Design notes on a minibinder for a DUF4214 domain-containing protein

The target is a DUF4214 domain-containing protein from Burkholderiales, and the binder is a 91-residue minibinder.

Target sequence: MTGLISTTLRCFKNALGLHAPEAPAPRLNLGCGHDYREGYVNIDLNSAHRVDLQSDVADLRAIADNSCTEVLAQDVLEHLGRHRSQTALREWNRVLQSGGALFLRVPSLLDLLGLLQHPDWQSYEQQKRLIQCLYGTQGYEGDFHLNGYTETTLRQELADAGFTITRLDVEDGWLFTVTAYKTRHAPPDPILSTDSDQAFLEQAYLRLLGREPDASGLQHYLALLAQGIDREAVLDTIAQSEESRHRHAPEDKYA

Starting binder sequence: MTRAEKVLAEAEKELKKYEKLRPKLKKIEDSGDFSAFSKEDYEDIDEIGDDLKEIIKKVKKGKLHQYYSLIIAMYSNALNKYQKRYDEYMS

In silico complex, binder last:
Amino acid sequence: MTGLISTTLRCFKNALGLHAPEAPAPRLNLGCGHDYREGYVNIDLNSAHRVDLQSDVADLRAIADNSCTEVLAQDVLEHLGRHRSQTALREWNRVLQSGGALFLRVPSLLDLLGLLQHPDWQSYEQQKRLIQCLYGTQGYEGDFHLNGYTETTLRQELADAGFTITRLDVEDGWLFTVTAYKTRHAPPDPILSTDSDQAFLEQAYLRLLGREPDASGLQHYLALLAQGIDREAVLDTIAQSEESRHRHAPEDKYA
Amino acid sequence: MTRAEKVLAEAEKELKKYEKLRPKLKKIEDSGDFSAFSKEDYEDIDEIGDDLKEIIKKVKKGKLHQYYSLIIAMYSNALNKYQKRYDEYMS
């Protein structure tokens, strides 16, 4: 019978003077799934896995700024949509101390394309397996790939999120493996953590449209958020709206 | 809400969960049935209760620590596992 309190948790409570001595700063294993690691805070949204903390990897609200020495994120980032993946990188930056390490693994789109074209990989079963690496297994455990990376996009998005890459390799011919360090504090946009969806929308409208939401706009976006659409996607939708683009057009500057 | 107020609310919420669950577990413990929860499991949940009370005490005295929210969240996860196992035992 597996114990209900992890060794990592016992170390933390000792550091807080509940049982001295001081515990080391946390190391996070994000999206751990079946890869539970001793000495880490093992985090996954799926509570059927052995985890220390059930949490969204893009919203680590229980973890303070600048408090962790290491974030391990293997086979996680591709399961987030294109907007939320950028938020996740900034959230991982937020929780890392300055100089803290990020170890990332994610599929390489161009290397997978290379394998799809490779003479040794032309059988139906091989091609289907490579396609599965692109899109996920799509089984009942939720292995859906919602975003993809090239070296260009990965380097840019890590830099935007305050990381400096010291190693970028391709493992097994199709997996980026990255070692990066937090060299700039680059937390998520604070609007994303607004307490209520209505308050979030009020702030988004003010920022992007210069006004309060009207009743129909508020009802529309509240319904989308209730259906599980990410706040990041709502921000992007408002930012791409005709009203937002018109507000920033040069002609609008002449009264 | 201040960070101290958020931590206090988090700890008080989890302490209430512990206080509702622990008497139910005590009935099993007193029956001598260790099939669902070992002696160590009972000792561990009592440590959760004690630690939540200590965090509340320290925060009310103005002694806030950056790891309190993480500890409370990990205890919340542990209490959910205790509750799930209790529910399975009773089904």

Every structure and every statement about binding here comes from computation, not from an experiment.

Round 1 makes two mutations in helix 3 of the binder, Y67H and Y82F. Y67H plus Y82F: probably a better binder. In the parent, Tyr67 packs against the target's Phe12, Leu16, Pro26 and Ser67, and its side chain hydrogen-bonds to the backbone of Ser67. His67 keeps only the packing on Pro26 and Ser67. Tyr82 rests on the target's Leu4, and Phe82 does the same without the polar hydroxyl, which may suit a greasy neighbor. The contacts lost at position 67 do not explain a gain, and the pair was tested together. Both mutations are carried forward.

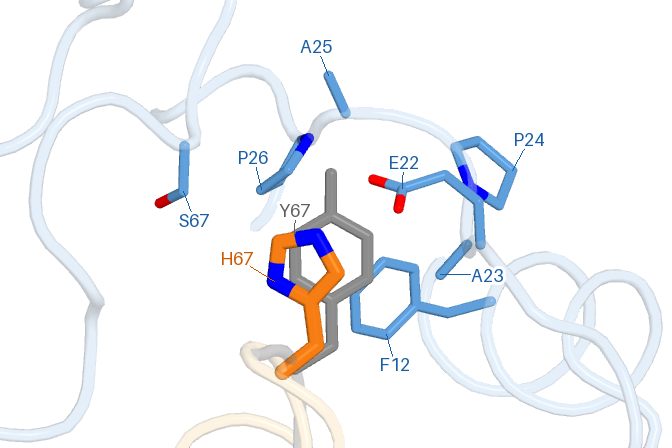
Close-up of Y67H, with the old side chain in gray, the new one in orange and target residues including Phe12, Pro26 and Ser67 in blue. In every panel, a dashed line is a polar contact in that particular model; the text goes by what most predictions agree on, which may be fewer bonds.

Round 2 combines E47D in helix 2 with H65N in the loop before helix 3. After E47D and H65N, the binder is predicted to hold on to the target more tightly than the parent does. Glu47 forms a salt bridge with the target's Lys13, and Asp47 keeps it, as expected when one acid replaces another. His65 packs on the target's Ala23, while Asn65 makes no lasting contact with the target. The contacts therefore give no clear reason for the improvement. Both mutations join the parent.

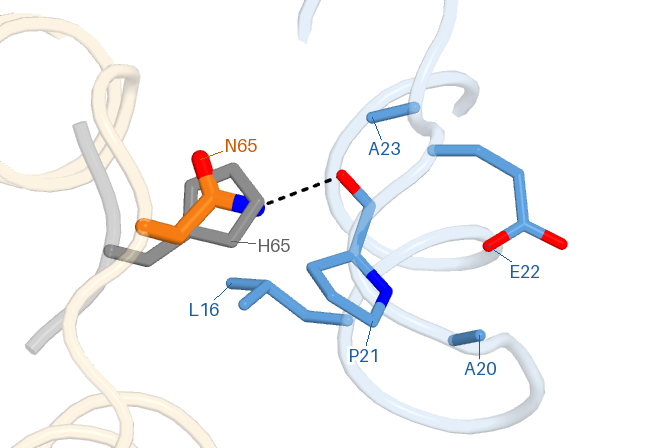
Close-up of H65N, with target residues including Leu16, Pro21 and Ala23.

Round 3 tries S69D and M74L, both in helix 3. The short version for S69D with M74L: likely worse binding. Asp69 still touches the target's Ala62, as Ser69 did. Met74 packs on Leu9, Phe12 and Val41 of the target, whereas Leu74 keeps Leu9, picks up Asp52 and loses the other two. The shorter leucine may fill this greasy patch less well, though S69D also puts a charge beside an alanine, and the round cannot separate the two. The parent stays as it was.

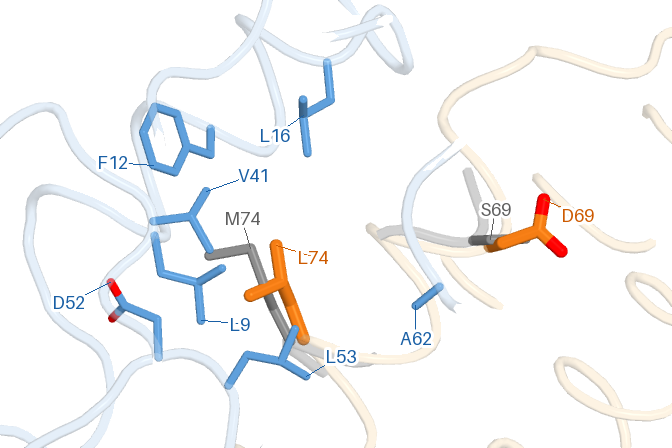
Close-up of M74L and S69D, with target residues including Leu9, Phe12, Val41 and Ala62.

Round 4 pairs D41Y in helix 2 with F82N in helix 3. With D41Y and F82N, the binder likely ranks alongside the parent. Asp41 only grazes the target's Gly3 and Leu4, and Tyr41 packs on both. Asn82 still reaches Leu4, as Phe82 does. Nearby, the binder's Phe37 loses its contact with Leu4, and Glu40 gives up its salt bridge with the target's Arg10 to sit against Gly3. The new aromatic contact may be offset by these losses. Neither mutation is kept.

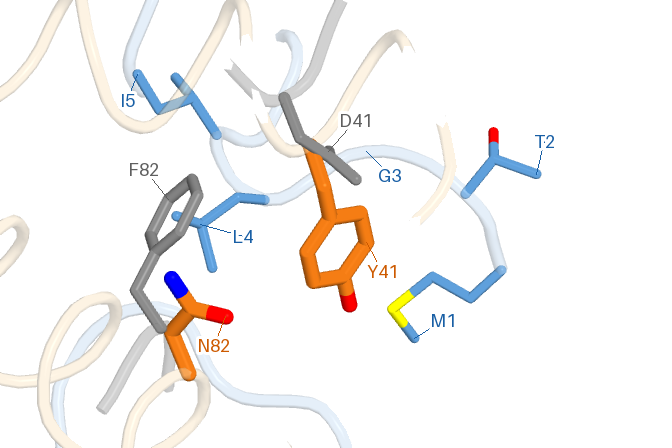
Close-up of D41Y and F82N, with target residues including Gly3, Leu4 and Ile5.

Round 5 brings L70F and A78Q, both in helix 3. The thing to know about this pair is that it is predicted to weaken the interaction with the target, and by a wide margin. Leu70 packs on the target's Phe12, Pro26, Val41 and Ile63, and its backbone bonds to that of Ala62. Phe70 keeps all of this and adds Leu28 and Leu53. Gln78 gains contacts with Ile5 and Leu9, where Ala78 hardly reaches the target. Elsewhere, the salt bridge from Asp47 to Lys13 disappears. More contact does not mean a better fit here; the bulkier ring may be too large for its surroundings, but A78Q could share the blame. The parent is unchanged.

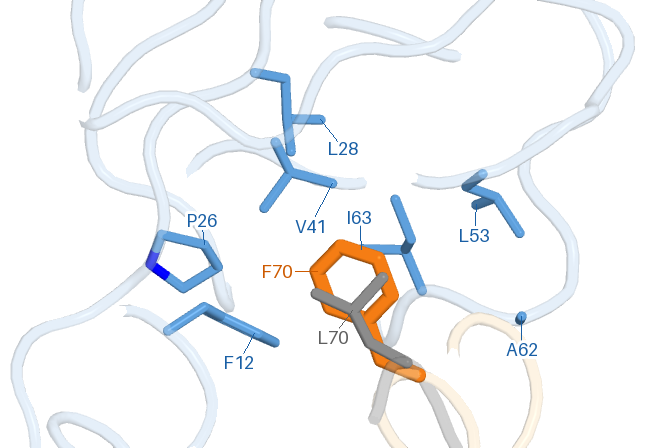
Close-up of L70F, with target residues including Phe12, Leu28, Leu53 and Ile63.

Round 6 changes two acids in helix 2, with D41K and D47T. D41K and D47T together are predicted to have no effect on binding. Lys41 packs on the target's Leu4, which Asp41 barely meets. Thr47 cannot form the salt bridge that Asp47 makes with Lys13, but it still touches Lys13 and adds Ile5. The binder's Phe37 and Arg85 both lose their contact with Leu4. The new packing may make up for the lost charge pair, so that bridge does not look essential. The parent carries on without either mutation.

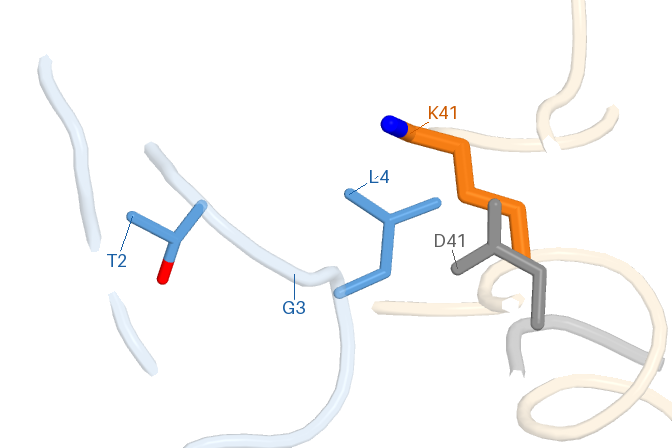
Close-up of D41K, with the target's Thr2, Gly3 and Leu4.

Round 7 sets D44W in helix 2 beside H67S in helix 3. D44W plus H67S: probably a far worse binder. Asp44 packs on the target's Ile5 and forms a salt bridge with Arg10. Trp44 covers Ile5, Arg10 and Lys13 but carries no charge to pair with the arginine. His67 packs on Pro26 and Ser67, and the small Ser67 of the binder holds no steady contact with the target. Losing a charge pair and a side chain's worth of packing could both matter, and the round does not say which matters more. The parent stands.

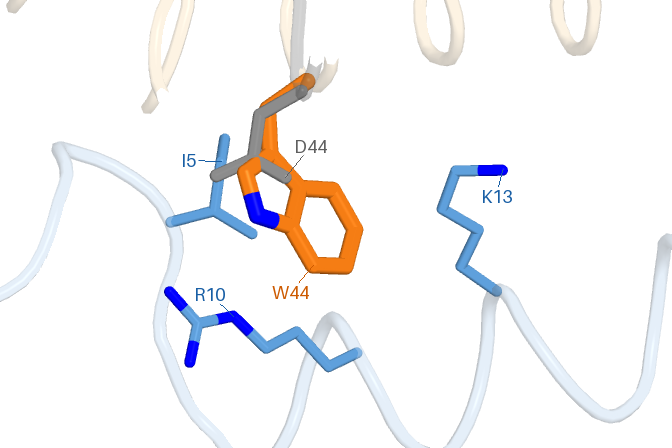
Close-up of D44W, with the target's Ile5, Arg10 and Lys13.

Round 8 introduces I71P and N77T in helix 3. After I71P and N77T, the binder is predicted to hold on to the target far more loosely than the parent does. Pro71 still packs on the target's Phe12 and Leu16, just as Ile71 does. Asn77 hydrogen-bonds through its side chain to the backbone of Val51 and Asp52 and packs on Asp52 and Leu53; Thr77 keeps Leu53 and bonds to the backbone of Gln54 instead. The likelier problem is the proline, which tends to disrupt a helix even when its contacts look intact. Both mutations are dropped.

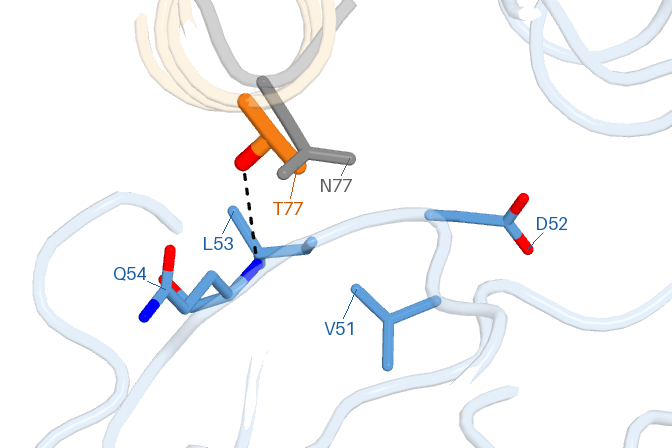
Close-up of N77T, with the target's Val51, Asp52, Leu53 and Gln54.

Round 9 tests I48L in helix 2 with A78V in helix 3. The short version for I48L with A78V: likely no change. Ile48 packs on the target's Ile5, and Leu48 only brushes it. Val78 does the reverse, packing on Ile5 where Ala78 barely meets it. One greasy contact seems to be traded for another on the same target residue, which fits a level result. The parent remains in place.

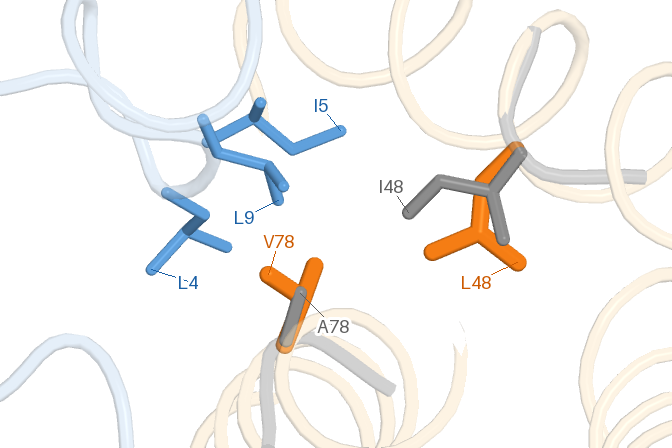
Close-up of A78V and I48L, with the target's Leu4, Ile5 and Leu9.

Round 10 joins D51G in helix 2 to N77T in helix 3, the second of which also appeared in round 8. With D51G and N77T, the binder likely ranks above the parent. Asp51 sits at the fringe, near the target's Lys13 and Leu16, and Gly51 has only a faint contact with Leu18. Thr77 packs on Asp52 and Leu53 and hydrogen-bonds to the backbone of Gln54, in place of Asn77's bonds to Val51 and Asp52. Threonine is evidently compatible with a good interface, but the contacts do not show which mutation brings the gain. Both are carried forward.

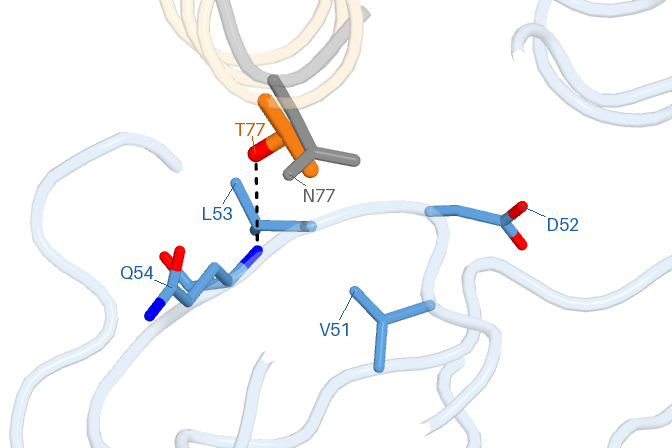
Close-up of N77T beside the target's Val51, Asp52, Leu53 and Gln54.

Round 11 places K58E in helix 2 with N65H, which restores the loop's original histidine. The thing to know about this pair is that it is predicted to leave the interaction with the target about as it was. Lys58 hydrogen-bonds to the backbone of the target's Gly17, and Glu58 has no steady contact. His65 packs on Leu16, which Asn65 hardly touches. The gain at one position may balance the loss at the other. Neither mutation is adopted.

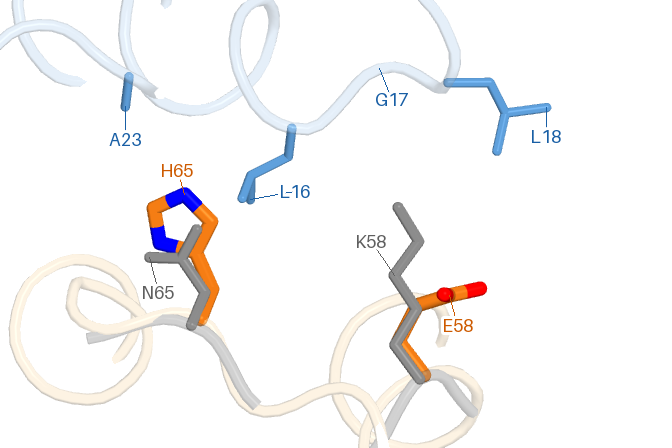
Close-up of N65H and K58E, with the target's Leu16, Gly17, Leu18 and Ala23.

Round 12 makes R3K in helix 1 and A73L in helix 3. R3K and A73L together are predicted to weaken binding severely. Arg3 lies at the edge, close to the target's Ala64, and Ala73 just meets Leu53 and Ala62. The model places neither new side chain with confidence, so there are no new contacts to read. Leucine is much larger than alanine and may not fit in so close a spot, but that is only a guess. The parent holds.

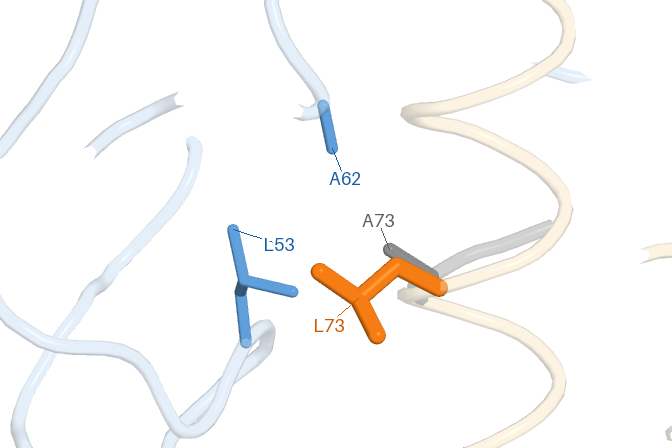
Close-up of A73L, with the target's Leu53 and Ala62.

Round 13 puts H67F and T77S into helix 3. H67F plus T77S: probably a far worse binder. His67 packs on the target's Leu16, Pro26 and Ser67; Phe67 keeps the last two and exchanges Leu16 for Phe12. Ser77 keeps the hydrogen bond to the backbone of Gln54 but loses Thr77's packing on Asp52 and Leu53, perhaps because it lacks the methyl group. Either mutation could be responsible. The parent is kept.

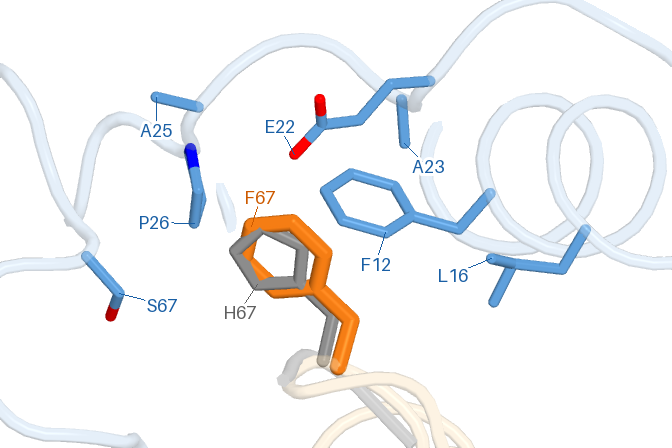
Close-up of H67F, with target residues including Phe12, Leu16, Pro26 and Ser67.

Round 14 tries Q66E in the loop and L70I in helix 3. After Q66E and L70I, the binder is predicted to hold on to the target far more loosely than the parent does. Gln66 skims the target's Ala64, Asp65 and Ser67, and Glu66 skims only Ala64 and Ser67. Ile70 keeps Val41, Ile63 and the backbone bond to Ala62 but loses Pro26. The added negative charge near Asp65 may be unwelcome, and the changed shape at position 70 may also count. Neither mutation is kept.

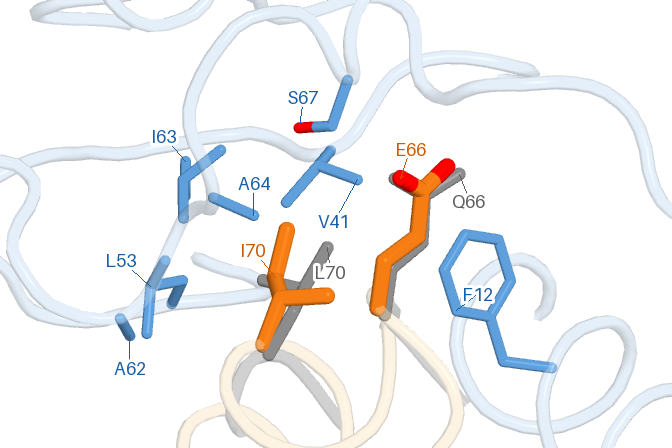
Close-up of L70I and Q66E, with target residues including Val41, Ala62, Ile63 and Ala64.

The best design is therefore the parent from round 10, carrying Y67H, Y82F, E47D, H65N, D51G and N77T. It is predicted to bind far better than the starting design.

Final binder sequence: MTRAEKVLAEAEKELKKYEKLRPKLKKIEDSGDFSAFSKEDYEDIDDIGDGLKEIIKKVKKGKLNQHYSLIIAMYSTALNKFQKRYDEYMS

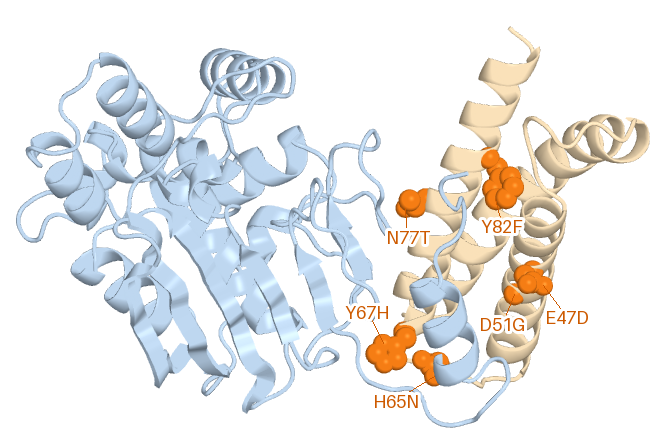
The whole final complex, with the target in pale blue, the binder in pale orange and the side chains that differ from the start shown as orange spheres.

Taken together, the predictions favor a binder that lays helix 3 along the target's greasy surface and lines helix 2 with acids facing its basic residues. In helix 3, leucine at 70 looks best, since both the larger phenylalanine and the branched isoleucine came with large predicted losses, though never alone. Methionine at 74 is favored over leucine with similar caution. Position 67 favors histidine over tyrosine, serine or phenylalanine, always in mixed company. Position 77 wants a small side chain that can both pack and hydrogen-bond to the target's backbone; threonine serves, and serine is doubtful. Position 82 needs only to reach Leu4. In helix 2, Asp44 and Glu40 pair with Arg10, and replacing Asp44 with tryptophan is best avoided. The acid at 47 is useful but apparently replaceable, and position 41 tolerates varied side chains. What to avoid most is proline within helix 3, along with bulk at position 73, where the warning is more tentative.